Variants of a nanobody against an HTH HARE-type domain-containing protein

The target was an HTH HARE-type domain-containing protein from Rhodobacterales: MVEFERVVTELLSEAEVPLDRSALYKALLDRDIAIGSPDESSDLNTLSVRMSRMKDKVVNVSGHGYWPKDRAFLPGGYVPTGVGDMPSQDVTSESDLA

The starting nanobody, numbered sequentially and not by an antibody scheme, was: EVQLVESGGGVVQPGGSLRLSCAASGSLSSFTMLYWYRQAAGIERELIATIVRSGRAHYVDSVKGRFTISRDNSENTMYLQMNSLRAEDTGLYYCAAERVIGNRVVNYWGQGTLVTVSS

The two are predicted to dock like this:
Amino acid sequence: MVEFERVVTELLSEAEVPLDRSALYKALLDRDIAIGSPDESSDLNTLSVRMSRMKDKVVNVSGHGYWPKDRAFLPGGYVPTGVGDMPSQDVTSESDLA
Amino acid sequence: EVQLVESGGGVVQPGGSLRLSCAASGSLSSFTMLYWYRQAAGIERELIATIVRSGRAHYVDSVKGRFTISRDNSENTMYLQMNSLRAEDTGLYYCAAERVIGNRVVNYWGQGTLVTVSS
Repeated sequence: MVEFERVVTELLSEAEVPLDRSALYKALLDRDIAIGSPDESSDLNTLSVRMSRMKDKVVNVSGHGYWPKDRAFLPGGYVPTGVGDMPSQDVTSESDLA
Repeated sequence: EVQLVESGGGVVQPGGSLRLSCAASGSLSSFTMLYWYRQAAGIERELIATIVRSGRAHYVDSVKGRFTISRDNSENTMYLQMNSLRAEDTGLYYCAAERVIGNRVVNYWGQGTLVTVSS
């Protein structure tokens, strides 16, 4: 589970567009991360369940796929909230966004 | 250590054009996403344009067709070309950049440049 979450966050962080379930599954297989179900259909269902447990780090952008929770994706209308707690040193962004 | 510095803001008449620049202190190619935000008086800061490392750009509907985001990695500078400016485009314009460090998304912000559209 820890290895799964690490590889998922790496894959999503480096992606330029959200990865839908099939794309994420294929990327995991390319990294030798097996889901361990008897067939691909079962693996995909299990993958969906595992992703639903990662909502603190991952968002599923409707119609597009999985994406880092703290990253914007304008084509899907997704802009992260809570910018006032950003790790950035830029003072103007926090006062201006709140 | 990353610093972003915006420039190119000013006063322009409706229908006019401005080009904003965002100069980065480090390599622009190290950022996974680059952004332009704006903030009008009394309104929350609005994300208006994004550009990924490969150069693919996206916009909110209110600026689509009028604004163009671009990046020049050789000059470590991102641009926002603003055409057909309207009074409602008045505000502070901020650039922002995202880097992935480990598995964390880290964002950096500029200080903002003022754009005033008035007749």

All structures and binding outcomes here were computational estimates, and none was measured.

1. The first round made the change V100→I in the binder's CDR3, where the valine rested against target S13. Modeling suggested that the binder retained its affinity, and the starting design remained the incumbent. Isoleucine lay against the same serine, so its extra methyl group apparently added little. The pose also shifted, and binder R56 lost its salt bridge to target E16.

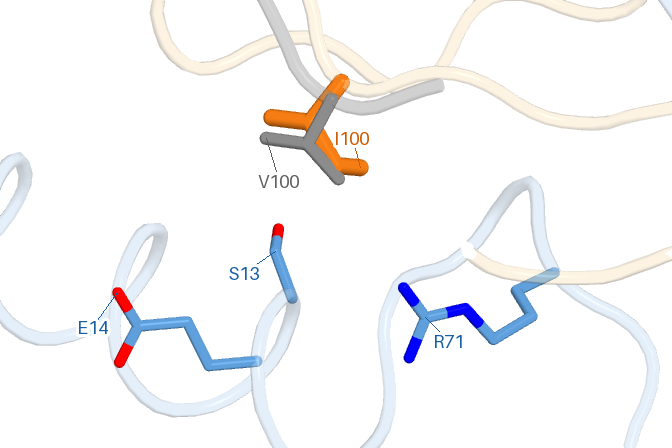
V100→I near target S13, E14 and R71, with the old side chain in gray, the new one in orange and target residues in blue. These views use one predicted model apiece and draw its polar contacts as dashes; some don't hold up in repeat predictions, and the text doesn't count them.

2. V52→G + N103→G removed two side chains, one in CDR2 that lay against target E16 and one in CDR3 that met target T9. Predicted affinity increased, and this variant became the incumbent. G52 only grazed E16, as G103 did target T9 and S13. In the shifted pose, binder R53 gained a backbone hydrogen bond to E16, while binder R56 lost its salt bridge. Less bulk may have let CDR2 settle around the glutamate, though neither change was tested alone.

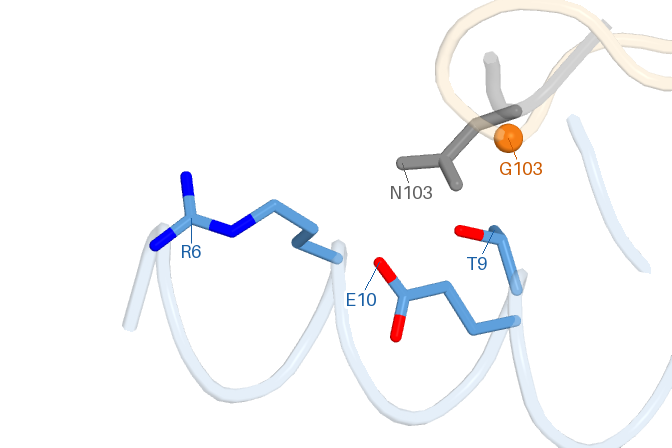
N103→G with target R6, T9 and E10.

3. Y35→M replaced a CDR1 tyrosine that only brushed target R71 and A72. The variant was predicted to bind far less strongly and was dropped. It could not be placed reliably on the target, and such light contacts did not explain so large a loss.

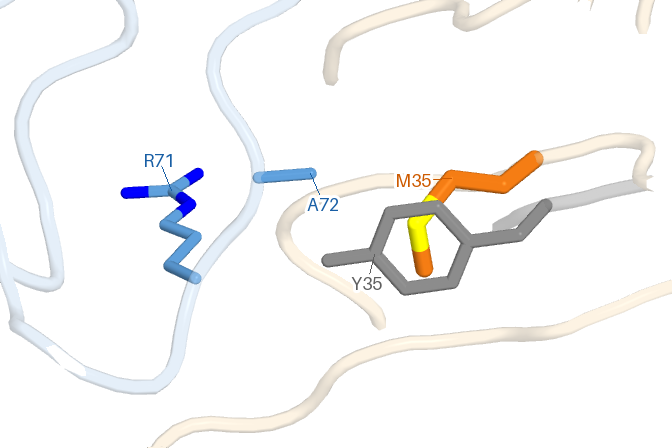
Y35→M beside target R71 and A72.

4. R53→Y + V105→Y altered the CDR2 arginine whose backbone bonded to target E16 and a CDR3 valine lying against target D70. The pair was expected to weaken binding and was not kept. Y53 preserved the backbone bond, while Y105 hydrogen-bonded to the backbone of target T9 and leaned on T9, S13 and P68. These contacts looked favorable and left the loss unexplained.

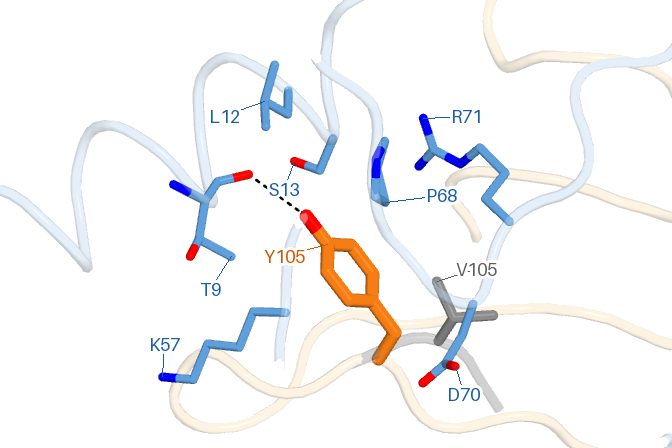
V105→Y among target T9, S13, P68 and D70.

5. Y35→W + S54→I enlarged the ring near target R71 and A72 and replaced a CDR2 serine that hydrogen-bonded to target E16 through both backbone and side chain. In predicted binding, this variant fell far short of the incumbent, and no dependable pose emerged. Isoleucine has no hydroxyl to offer the glutamate, and tryptophan may have fitted poorly at 35; either could have been responsible.

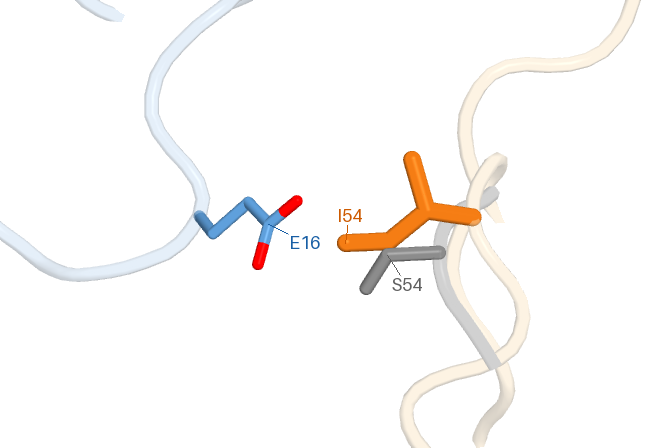
S54→I next to target E16.

6. R53→G + S54→F changed both CDR2 residues that hydrogen-bonded to target E16. Modeling suggested that the binder lost affinity, so the incumbent stood. The new contacts were uncertain, but phenylalanine removed the serine hydroxyl, and a second glycine beside binder G52 may have made the loop too flexible.

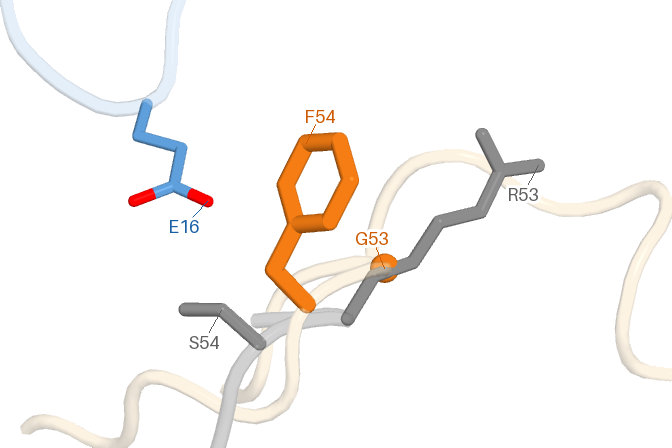
R53→G + S54→F with target E16.

7. R53→H + V105→R again changed the residues that met target E16 and D70, respectively. Computed affinity was about maintained, and the incumbent stayed. H53 kept the backbone bond, as tyrosine had. R105 formed a salt bridge with D70 and lay against target S13 and P68, but it also came close to the positive charge of target R71. The pose shifted, and binder E98 stopped packing against R71. The gains and costs may have cancelled.

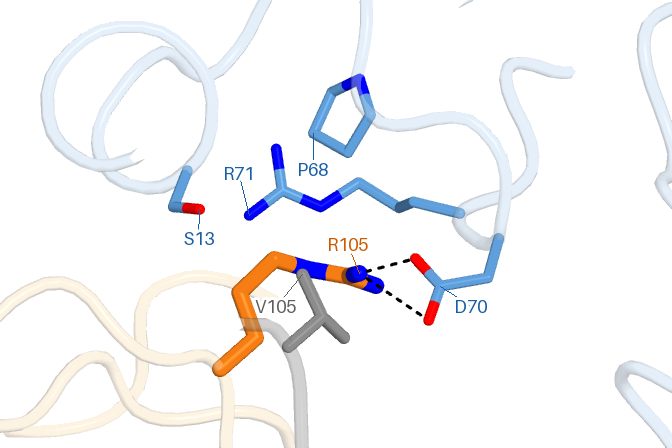
V105→R among target S13, P68, D70 and R71.

8. E98→N replaced the CDR3 glutamate that lay along target R71 and formed a salt bridge with it. By prediction, the variant probably bound less strongly, and it was set aside. Its placement was too uncertain to read. Asparagine is shorter and neutral, so loss of the charge pair was the likeliest cause.

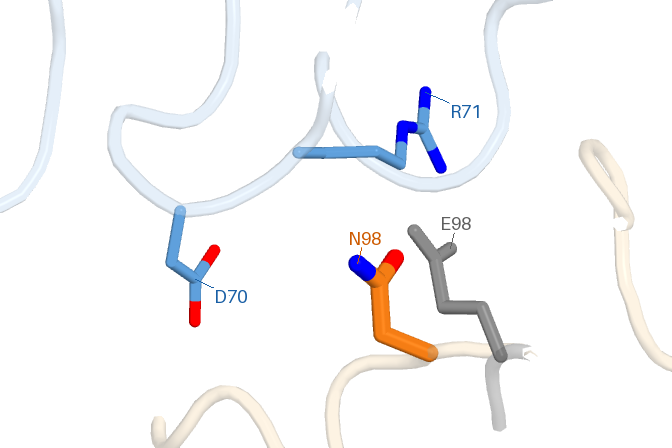
E98→N near target D70 and R71.

9. T50→W changed a CDR2 threonine that sat against target L74. It was expected to weaken binding sharply and was rejected. The model offered no convincing complex. Binder L47, H58 and V60 also gathered around that leucine, so there was plausibly no room for an indole ring.

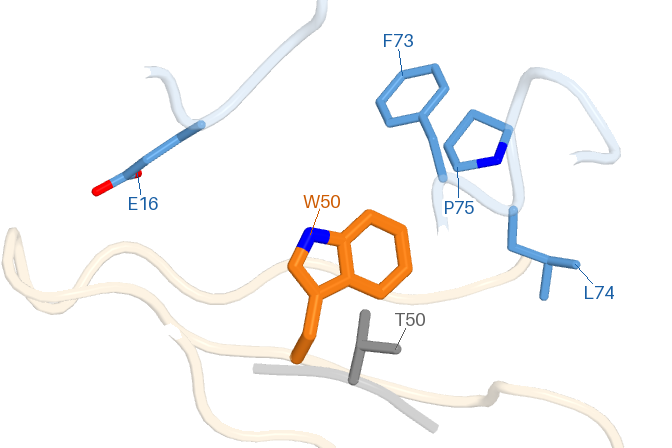
T50→W with target E16, F73, L74 and P75.

10. Y35→T put a small hydroxyl-bearing residue in place of the tyrosine at the edge of target R71 and A72. The variant greatly underperformed the incumbent in modelled binding and gave no trustworthy pose. Neither threonine's hydroxyl nor methionine's hydrophobic chain had stood in for tyrosine. Its ring may have supported the binder's own loops, a role that contacts with the target would not reveal.

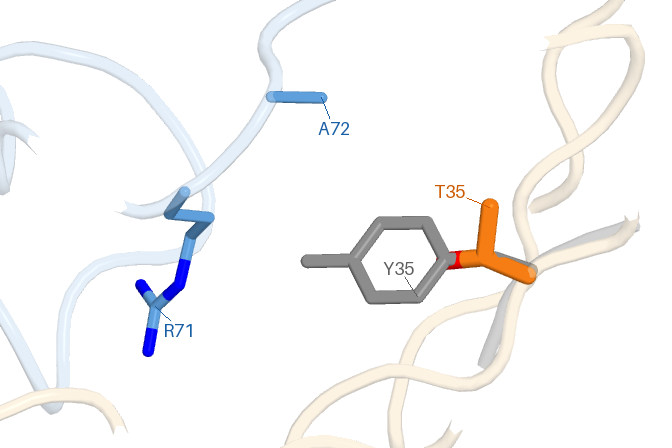
Y35→T beside target R71 and A72.

11. R56→I + H58→Q changed two CDR2 residues, the arginine then resting on target V17 and the histidine covering target L74 and P75. Modeling suggested a loss of affinity, and neither change was carried forward. With no reliable structure, this round could not separate their effects.

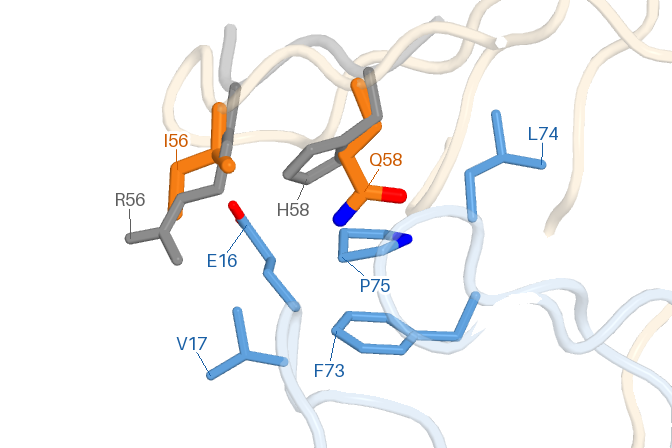
R56→I + H58→Q near target E16, V17, L74 and P75.

12. H58→Q alone removed the ring over target L74 and P75 while leaving binder R56 in place. Predicted affinity decreased relative to the incumbent, and the pose again stayed unresolved. A flat imidazole probably suited the leucine and proline better than a flexible amide did. This change could have accounted for the previous round's loss, leaving the effect of I56 unknown.

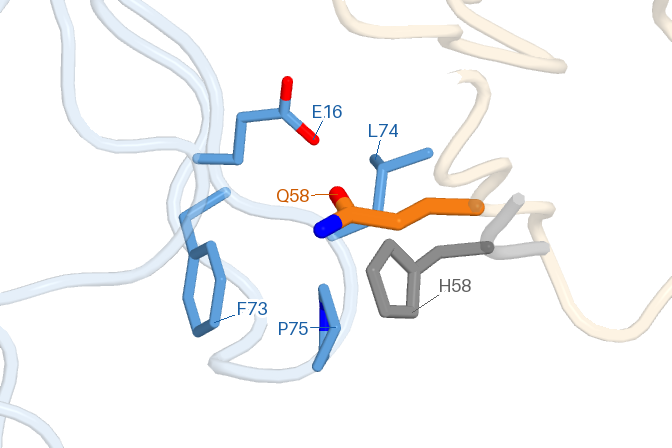
H58→Q with target F73, L74 and P75.

13. S54→D + Y59→I replaced the serine bonded to target E16 and a CDR2 tyrosine that skimmed target L74. The variant was predicted to bind much less strongly and was discarded. No clear binding mode remained. Aspartate would have put a negative charge beside the glutamate, making repulsion a reasonable guess, although losing the tyrosine may also have mattered.

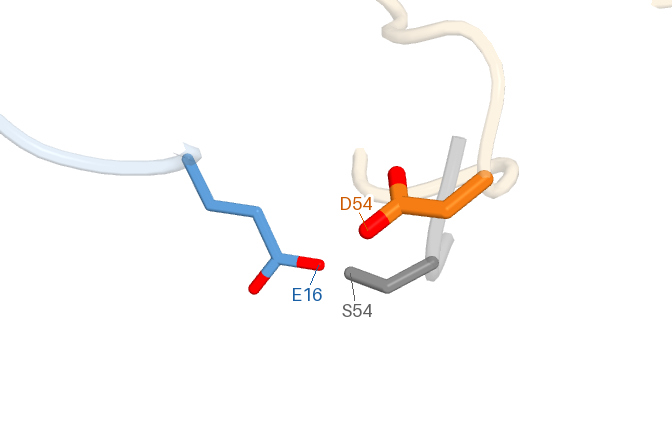
S54→D next to target E16.

14. M33→F exchanged a CDR1 methionine that leaned on target R71. The change was expected to improve binding, and it joined G52 and G103 in a new incumbent. Phenylalanine kept the R71 contact and also reached target E16 and W67. Its broad, rigid ring seemed to fill the space between the two charged target residues better than the thin methionine chain had.

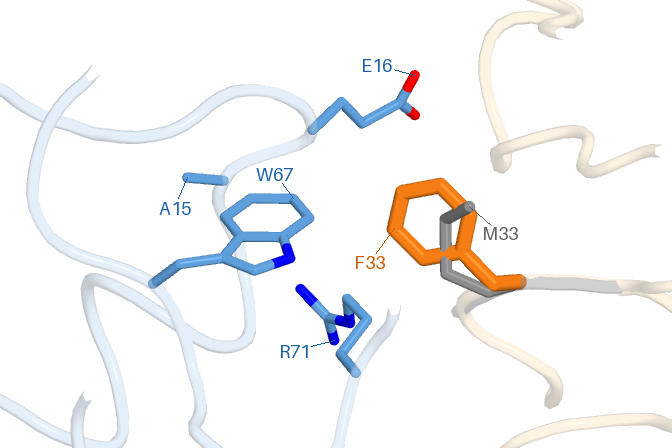
M33→F among target A15, E16, W67 and R71.

15. R56→L + V105→H replaced an arginine by then in only faint contact with target E16 and V17, along with the valine against target D70. This variant outperformed the F33 incumbent in predicted binding and took its place. L56 remained just as peripheral, whereas H105 hydrogen-bonded to target S13 and nestled against S13 and P68. Histidine may have suited this patch by being more compact than tyrosine and, unlike arginine, mostly neutral near target R71. Every change at 105 came with a partner, however, so the credit belonged to the pair.

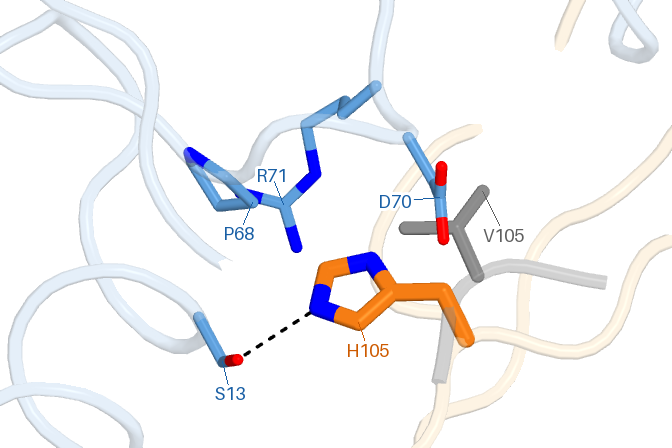
V105→H among target S13, P68, D70 and R71.

16. G52→Y + E98→Y put tyrosines in place of the glycine grazing target E16 and the glutamate paired with target R71. Modeling suggested that the binder lost a great deal of affinity, and the incumbent held. There was no credible pose to inspect. The salt bridge was necessarily gone, and a large ring at 52 may have crowded CDR2 away from E16.

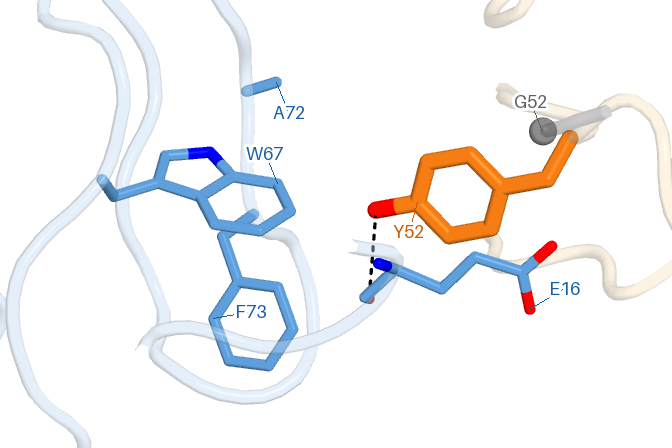
G52→Y with target E16, W67, A72 and F73.

The best design overall came from round 15 and carried M33→F + V52→G + R56→L + N103→G + V105→H. It was predicted to bind far better than the start, with moderate confidence in the modelled interface.

Its sequence was: EVQLVESGGGVVQPGGSLRLSCAASGSLSSFTFLYWYRQAAGIERELIATIGRSGLAHYVDSVKGRFTISRDNSENTMYLQMNSLRAEDTGLYYCAAERVIGGRHVNYWGQGTLVTVSS

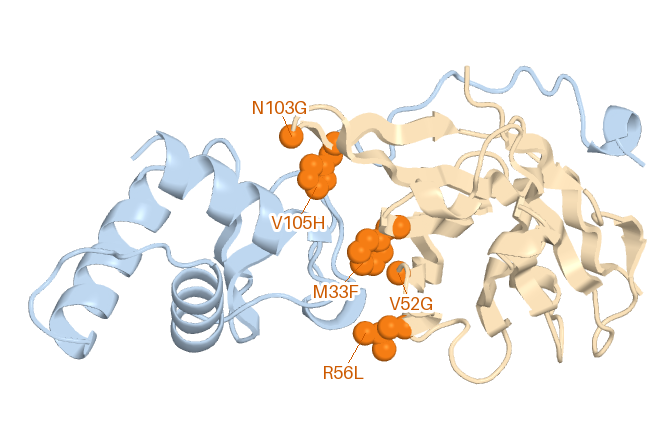
The whole final complex, with the target in pale blue, the binder in pale orange and side chains that differ from the start as orange spheres.

The predictions favored a binder that met target E16 with hydrogen bonds, from the backbone at 53 and 54 and a serine hydroxyl at 54, and met target R71 with a glutamate at 98. Between these, they preferred an aromatic ring at binder 33 reaching target W67. Target L74 and P75 were best covered by binder L47, V60, a small threonine at 50 and a histidine at 58. Glycines at binder 52 and 103 were favored as a pair, as were leucine at 56 and histidine at 105, the latter joining binder V100 at target S13. Binder framework residues Y37, R45, Y94 and W109 held the target loop at V83, G84 and M86, though no round tested them.

The predictions argued most strongly against replacing binder Y35, despite its light contacts, and against bulk at 50. They also disfavored removing the charge at 98 or the ring at 58. On the less direct evidence of paired changes, a large residue at 52 and a hydrophobic or acidic one at 54 were best avoided too.